The target is a glutathione transferase from Protostomia, and the sequence used here may be only one domain of it: MEYKFYYFPGRGLGEIARQIFALAGVHYEDIRVTQDKWPEIKPLMPFEQMPVLEVDGQQIPQSLAIARYLARKYGILI

The binder is a nanobody, numbered straight along the chain, and it starts as: DVQLVESGGGLVQPGGSLRLSCAASESIFRNNNMAWYRQGPGEQRELVAVIIIIDEESYADSVKGRFTISRDNAKNMVYLLMSNLRPEDTAVYYCNRLRGGPWGQGTQVTVSS

Modelled complex:
């Protein structure tokens, strides 16, 4: 599995997914999109929103859906 | 080769409901996150709803609480249940994988009194 996680540099809505990755011991690429870069990235994101998790090239949008996906895959109660 | 067939559109009054269906080829459906898009007159195609392969759902803000996406993995089918329809929901609706293409013909939904 190749994971790319897109979000702003702050903790915010991205923290739940980052914590699940850490608990599961799963490597991921943490792509921190700065505010000055967001206009270029926004049209590429589903719903023009972050966070987005890319799993082997397939996007999963929205923080709750990402958290539920990771929790179910790695057997973590959330 | 038929890849995507959308159906279930029609003319409905505001506040009404429709259920859209999508028959997808196995090559498009299998192991892919699936989505519904729509394209209104003079507009770009926009993402409306996503269902990932483990049946978790995501929605555009404009349709949350009104639309429900679902999938039948045995039949390679995707559905969109639309309720409390509004005139601004008028569009051609398309299904595809989330990073979509090729496209089917879509199904027209018209919400008008």
């Amino acid at each position: 599995m190749e994971y790319k996680f897109y979000y702003f540099p702050g903790r915010g809505l991205g923290e739940i997914a980052r914590q699940i990755f850490a608990l599961a011991g799963v490597h991921y690429e943490d792509i921190r999109v700065t505010q000055d870069k967001w206009p270029e990235i926004k049209p590429l994101m589903p719903f023009e929103q972050m966070p987005v998790l890319e799993v082997d090239g397939q996007q999963i949008p929205q923080s709750l859906a990402i958290a539920r996906y990771l929790a179910r895959k790695y057997g973590i109660l959330i | 080769d038929v890849q995507l067939v959308e159906s279930g559109g029609g003319l409905v009054q505001p506040g009404g409901s429709l259920r859209l269906s999508c028959a997808a080829s196995e090559s498009i459906f299998r192991n892919n996150n699936m989505a519904w898009y729509r394209q209104g007159p003079g507009e770009q195609r926009e993402l409306v709803a996503v269902i990932i392969i483990i049946d978790e759902e995501s929605y555009a803000d404009s349709v949350k609480g009104r639309f429900t996406i679902s999938r039948d993995n045995a039949k390679n089918m995707v559905y969109l249940l639309m309720s409390n329809l509004r005139p601004e929901d008028t569009a051609v609706y398309y299904c595809n994988r989330l990073r979509g293409g090729p496209w089917g013909q879509g199904t027209q939904v018209t919400v008008s009194s």

Nobody has measured binding here: every structure and every effect described below is the output of a structure prediction model.

## Asn33 to tyrosine

The first mutant carries N33Y, in CDR1. The substitution is predicted to be strongly damaging, so the starting design remains the running best. Asn33 bonds through its backbone to the target's Gln58, and its side chain hydrogen-bonds to the backbone of Gln59, both on a target strand. With Tyr33 the model no longer settles on a reliable placement for this residue. Tyrosine's much larger ring probably doesn't fit where asparagine sat.

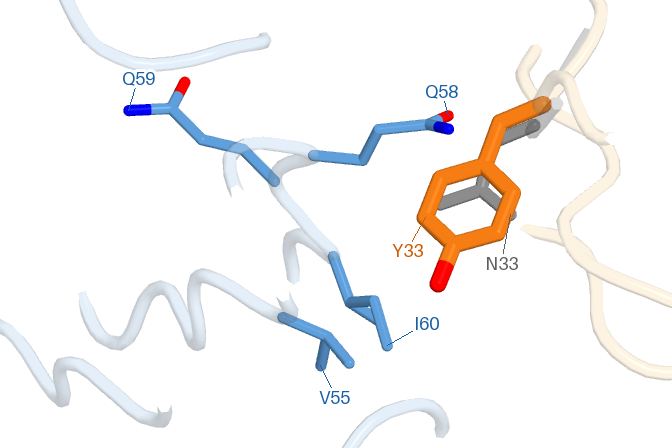
N33Y in close-up, with the old side chain in gray, the new one in orange and the target's Val55, Gln58, Gln59 and Ile60 in blue. These views use one predicted model apiece and draw its polar contacts as dashes; only those that persist from model to model count as bonds in the text.

## Ile54 to threonine

Next comes I54T, in CDR2. It is predicted to be strongly advantageous, and it is carried forward as the new running best. Ile54 lies against the target's Tyr69 and bonds through its backbone to Arg72, both on a target helix. Thr54 keeps the backbone bond but gives up the packing. The contacts alone therefore don't explain the gain. A small, polar side chain may simply suit this polar, positively charged neighborhood better than a greasy one.

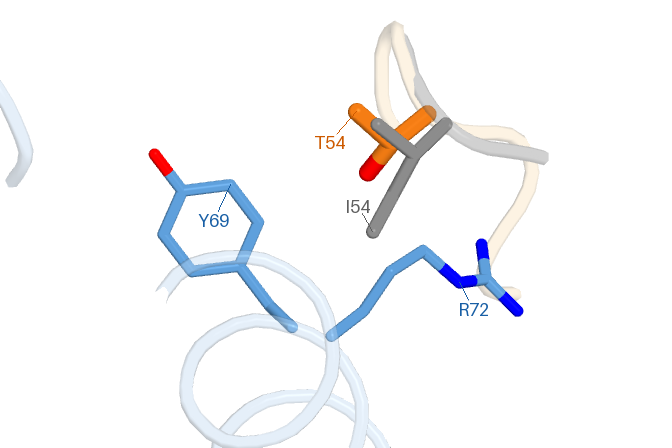
I54T in close-up, beside the target's Tyr69 and Arg72.

## Val50 to methionine

V50M changes another CDR2 residue, and the model expects it to be strongly damaging. The running best stays put. Both valine and methionine rest on the target's Phe47 and Pro61, so the direct contacts look unchanged. The differences are in CDR3: Leu98 loses Pro46 and Gln59, while Arg99 leaves Gln59 for Leu44. Methionine's longer side chain may be what disturbs this arrangement.

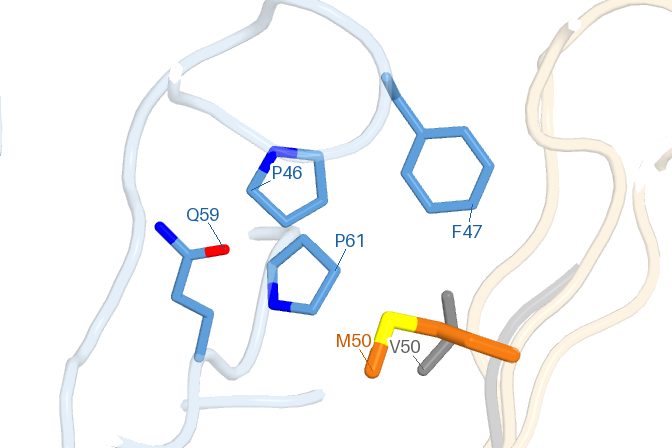
V50M in close-up, with the target's Pro46, Phe47, Gln59 and Pro61.

## Asn32 to tyrosine

N32Y returns to CDR1. This substitution is predicted to be tolerated, with essentially no change, and the running best is kept. The side chain of Asn32 hydrogen-bonds to the target's Gln58, whereas Tyr32 only grazes it. Meanwhile the backbone of neighboring Asn31 picks up a bond to the same glutamine. One polar contact replacing another may be why the prediction hardly moves.

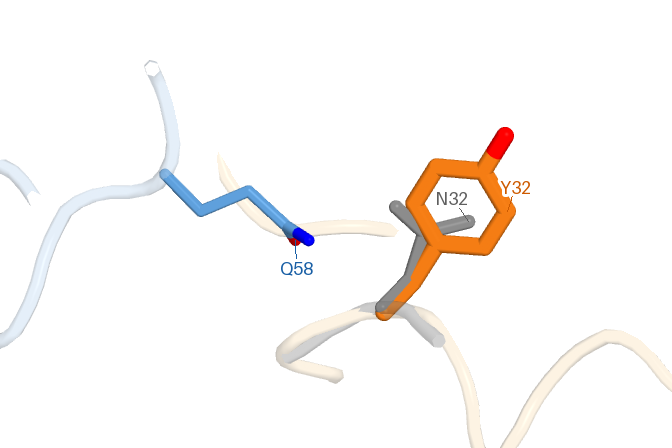
N32Y in close-up, with the target's Gln58.

## Ile52 to tyrosine

The I52Y mutant alters the middle of CDR2, and its predicted effect is strongly damaging. It is not carried forward. Ile52 packs against the target's Ile60, on a strand, and Tyr69, on a helix. Once tyrosine is there, the model can't place the residue with confidence. A bulky aromatic ring with a polar hydroxyl is probably a poor substitute for a compact, greasy side chain here.

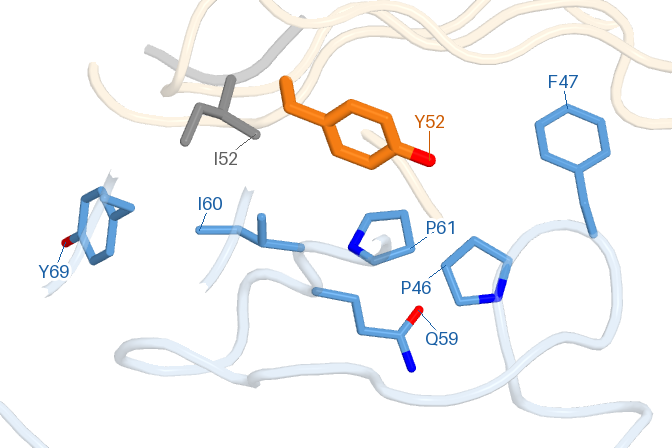
I52Y in close-up, among the target's Pro46, Phe47, Gln59, Ile60, Pro61 and Tyr69.

## Asn31 to threonine with Ser58 to alanine

This mutant combines two substitutions, N31T/S58A, one in CDR1 and one in CDR2. The pair is predicted to be advantageous and becomes the new running best. Asn31 has only a marginal contact with the target's Gln58, while Thr31 makes a backbone hydrogen bond to it. Ser58 sits on Phe47 and Gln62 and bonds through its side chain to the backbone of Pro61. Ala58 keeps the packing and loses that bond. Elsewhere, Glu56 gains contact with Tyr69 as Ile52 loses it. Alanine's nonpolar methyl may suit the spot beside Phe47, but the two changes came together, so neither can claim the improvement.

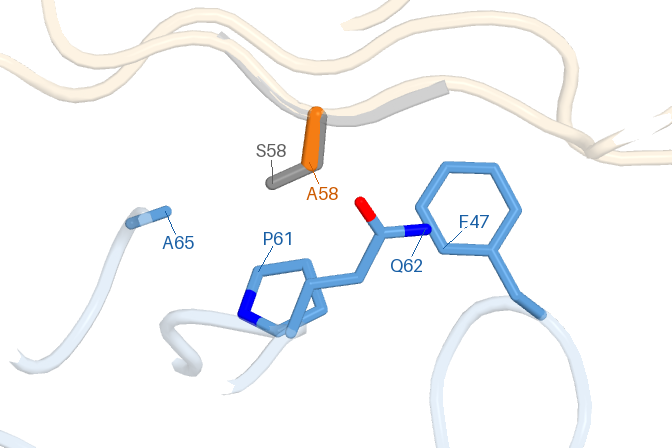
The S58A half of the pair in close-up, with the target's Phe47, Pro61, Gln62 and Ala65.

## Leu98 to alanine

L98A trims a side chain in CDR3. It is predicted to be strongly damaging, leaving the running best as it was. Leu98 packs on the target's Pro46 and Gln59; Ala98 has no lasting contact with the target at all. Val50 also loses its hold on Pro61. The likely reason is size: alanine is too short to fill the space leucine occupied.

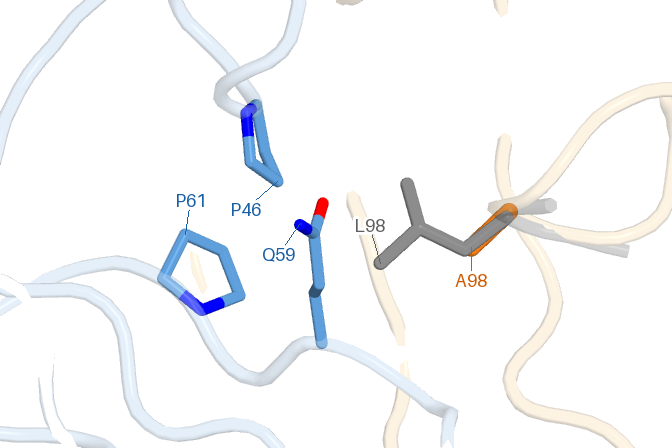
L98A in close-up, with the target's Pro46, Gln59 and Pro61.

## Ile52 to leucine with Thr54 to glutamate

I52L/T54E changes two CDR2 residues at once, and the combination is predicted to be strongly damaging. Neither change is kept. Leu52 still packs on the target's Ile60, just as isoleucine did. Glu54 still touches Tyr69 but loses the backbone bond to Arg72. Nearby, Val50 comes away from Pro61 and Glu56 from Tyr69. Putting a negative charge near Arg72 evidently isn't enough to make this pair work in the model, though the blame can't be divided between the two substitutions.

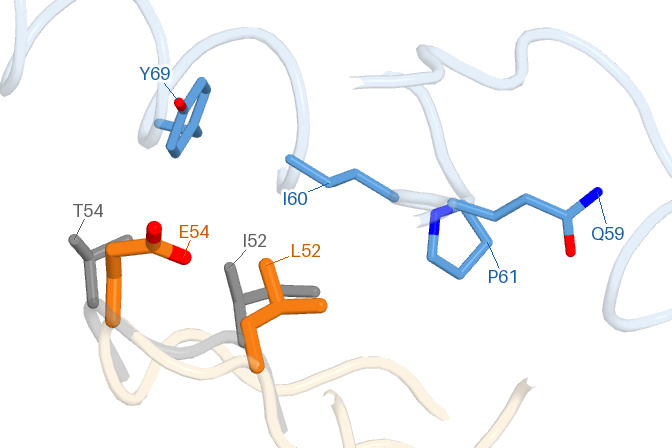
I52L/T54E in close-up, with the target's Gln59, Ile60, Pro61 and Tyr69.

## Leu98 to tyrosine

L98Y takes the same CDR3 position in the other direction, toward more bulk. The predicted effect is again strongly damaging, and the running best doesn't change. Leucine's packing on the target's Pro46 and Gln59 gives way to a tyrosine whose position the model can't pin down. The space that alanine underfills is probably too tight for an aromatic ring.

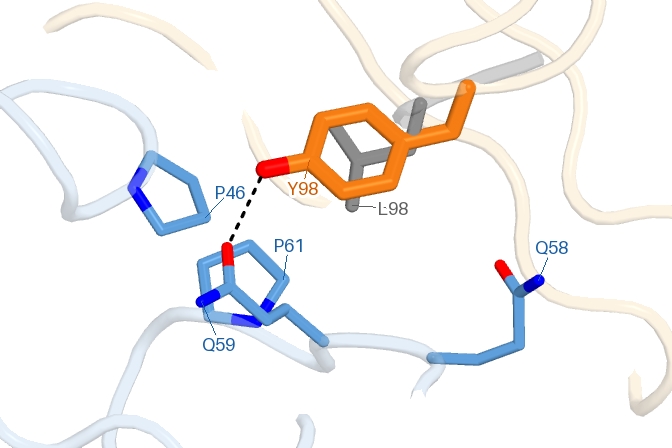
L98Y in close-up, with the target's Pro46, Gln58, Gln59 and Pro61.

## Thr54 to isoleucine

T54I puts the original isoleucine back into the improved CDR2. It is predicted to be strongly damaging, so threonine stays. Both residues pack on the target's Tyr69 and keep the backbone bond to Arg72. The one listed loss is Glu56's contact with Tyr69, which seems small for so large an effect. Still, the result agrees with the earlier swap: this position appears to prefer a polar side chain to a greasy one of similar size.

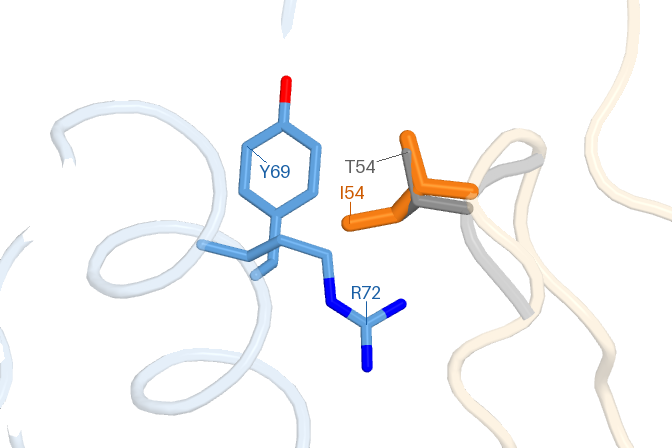
T54I in close-up, with the target's Tyr69 and Arg72.

## Thr31 to valine

T31V swaps a hydroxyl for a methyl in CDR1, at almost constant size. The model treats it as tolerated, about level with the running best, which is retained. Thr31's backbone bond to the target's Gln58 weakens to a glancing contact in the valine version. That bond therefore probably adds little to the predicted binding.

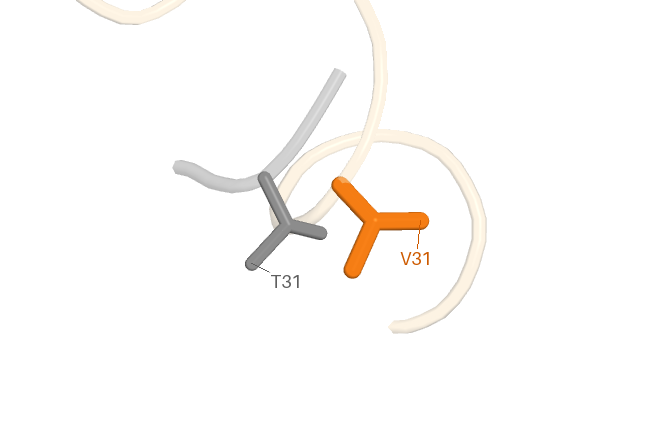
T31V in close-up, with no target residue near enough to be drawn.

## Arg99 to lysine

R99K exchanges one positive side chain for another in CDR3. It is predicted to be tolerated, with no real difference, and isn't carried forward. The side chain of Arg99 hydrogen-bonds to the backbone of the target's Gly57, while Lys99 makes only slight contact with Gly57 and Gln58. The arginine's bond seems to be dispensable in the model.

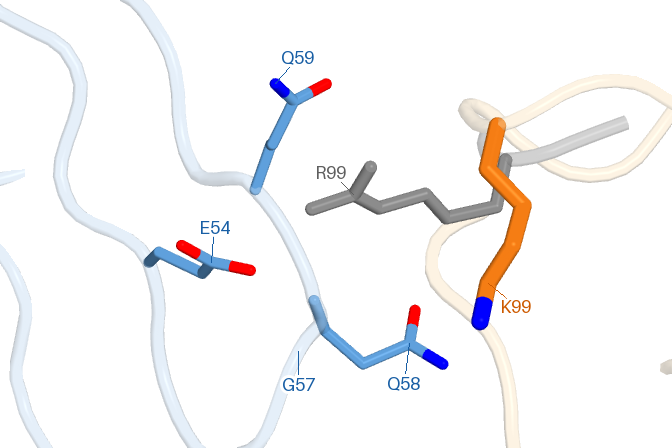
R99K in close-up, with the target's Glu54, Gly57, Gln58 and Gln59.

## Ile52 to valine

I52V shortens the CDR2 side chain by one carbon. It is predicted to be advantageous, and it joins the running best. Isoleucine and valine both pack on the target's Ile60, and the only listed change is that Thr54 loses touch with Tyr69. The contacts don't account for the gain. Perhaps a slightly smaller greasy side chain sits more comfortably against Ile60.

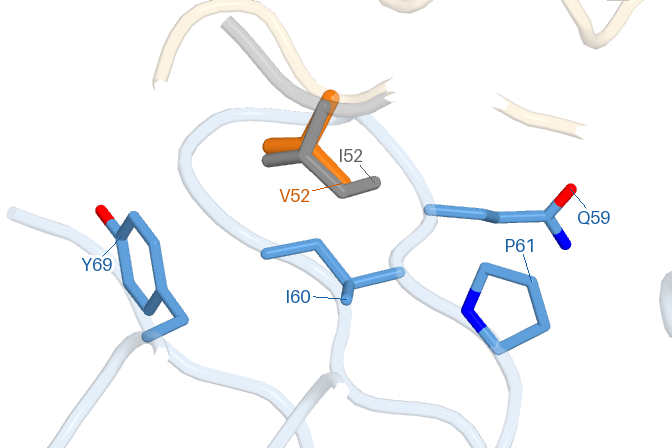
I52V in close-up, with the target's Gln59, Ile60, Pro61 and Tyr69.

## Leu98 to arginine

L98R brings a long, charged side chain to CDR3. The prediction is strongly damaging, and the running best stands. Leucine's packing on the target's Pro46 and Gln59 disappears, and Arg98 finds no stable partner. Asn32 loses its bond to Gln58 and Val50 its contact with Pro61, although Ala58 gains one with Pro61. A charged group is probably a poor match for a spot that leucine fills by greasy packing.

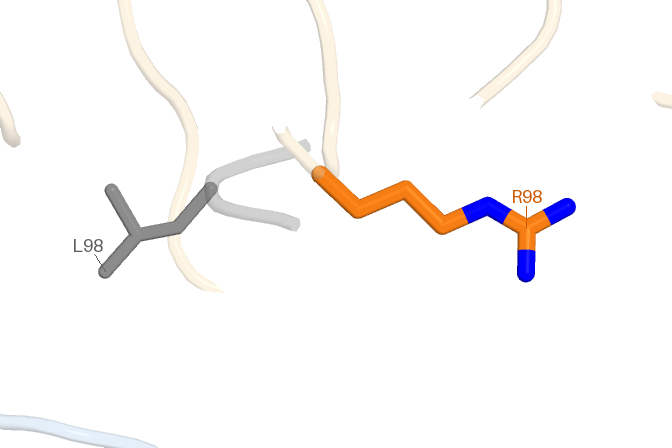
L98R in close-up, with the old binder laid onto the new pose and no target residue near enough to be drawn.

## Arg99 to threonine

R99T removes both the length and the charge at this CDR3 position. It is predicted to be tolerated, roughly equal to the running best, which is kept. Arg99 packs on the target's Gln59, and Thr99 makes no steady contact. As with lysine, the loss costs little in the model, so this side chain probably matters little.

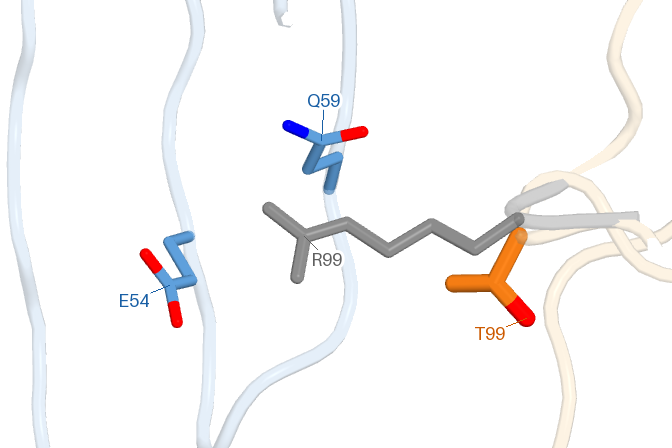
R99T in close-up, with the target's Glu54 and Gln59.

## Glu56 to tyrosine

E56Y replaces an acidic CDR2 residue with an aromatic one. It is predicted to be strongly damaging and goes no further. Glu56 packs on the target's Ala65, Arg68 and Tyr69 and forms a salt bridge with Arg72, all on one helix. Tyr56 still covers Arg68, Tyr69 and Arg72, and even hydrogen-bonds to Arg72. What it lacks is the negative charge, the likeliest reason for the drop beside two arginines.

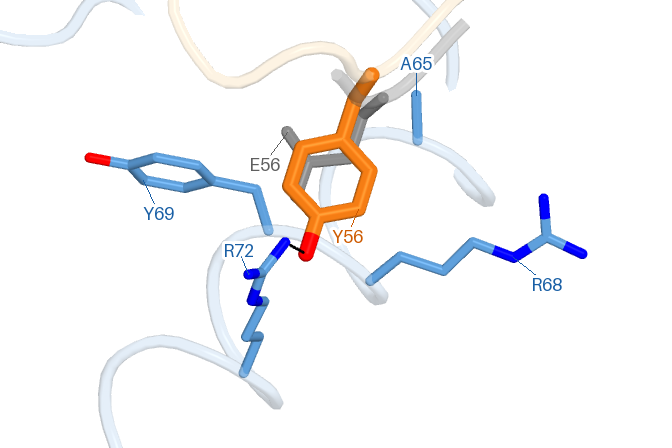
E56Y in close-up, with the target's Ala65, Arg68, Tyr69 and Arg72.

## Thr54 to arginine

T54R adds a positive charge in CDR2. It is predicted to be damaging, plainly though not drastically, and threonine is retained. The backbone bond to the target's Arg72 survives, and Arg54 gains packing on Tyr69 and Lys73. But its charge now lies close to those of Arg72 and Lys73, and repulsion probably outweighs the added contact.

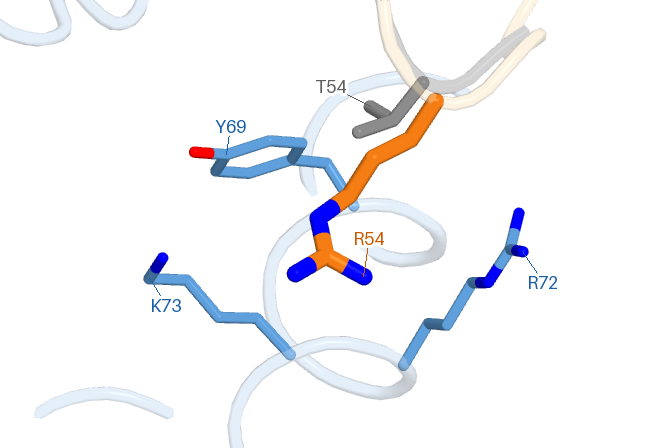
T54R in close-up, with the target's Tyr69, Arg72 and Lys73.

## Glu56 to leucine with Arg99 to glutamine

E56L/R99Q pairs a CDR2 substitution with one in CDR3. Together they are predicted to be strongly damaging, and neither is adopted. Leu56 packs on the target's Arg68, Tyr69 and Arg72 but can't form the salt bridge to Arg72. Gln99 swaps packing on Gln59 for a faint contact with Gln58, and Thr54 loses its backbone bond to Arg72. The missing charge at 56 is the likelier culprit, since tyrosine there also fared badly while position 99 accepted other changes, but the pair doesn't prove it.

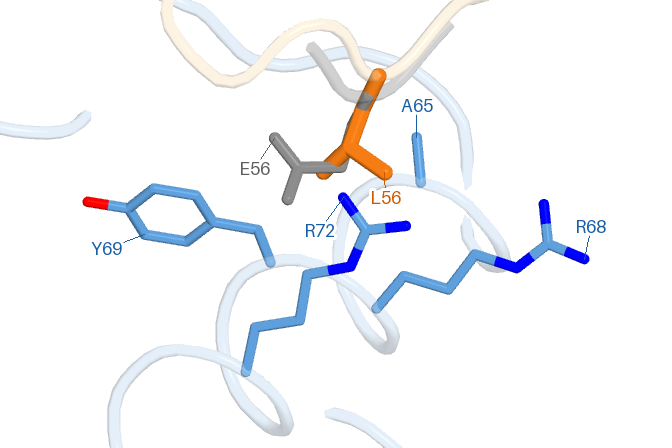
The E56L half of the pair in close-up, with the target's Ala65, Arg68, Tyr69 and Arg72.

## The best design, and what this target wants

The overall best design carries N31T, I52V, I54T and S58A, and is predicted to be far better than the start: DVQLVESGGGLVQPGGSLRLSCAASESIFRTNNMAWYRQGPGEQRELVAVIVITDEEAYADSVKGRFTISRDNAKNMVYLLMSNLRPEDTAVYYCNRLRGGPWGQGTQVTVSS

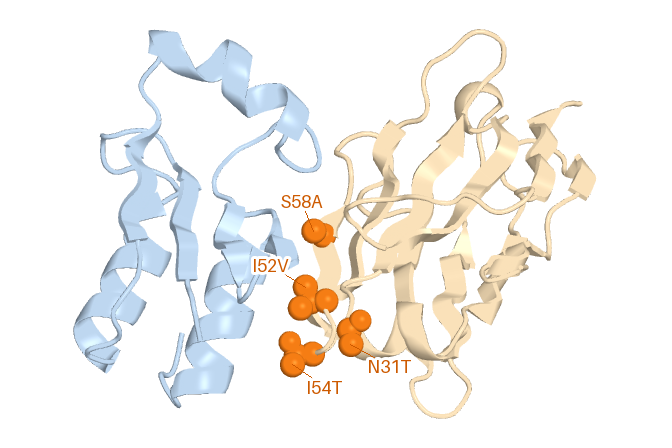
The whole final complex, with the target in pale blue, the binder in pale orange and the side chains that differ from the start as orange spheres.

The predictions favor a binder that offers this target a compact greasy patch with an acidic residue beside it. Leucine at 98 anchors the patch against the target's Pro46 and Gln59; smaller, aromatic and charged replacements all fail there. Valine suits position 50, where methionine does badly, and also position 52, against Ile60. Tyrosine is to be avoided at 52, while leucine remains unsettled because it was only tried alongside T54E.

Facing the target's helix, position 56 wants a negative charge near Arg68 and Arg72; packing alone doesn't replace it. Position 54 favors small, polar, uncharged threonine over isoleucine or arginine, with glutamate doubtful because it was tried only in a pair. Asparagine at 33 is worth keeping over tyrosine.

Other positions look more forgiving. Position 32 accepts tyrosine, 31 accepts threonine or valine, and 99 accepts lysine or threonine. Alanine at 58 belongs to a winning pair, but its own share of the gain remains unknown.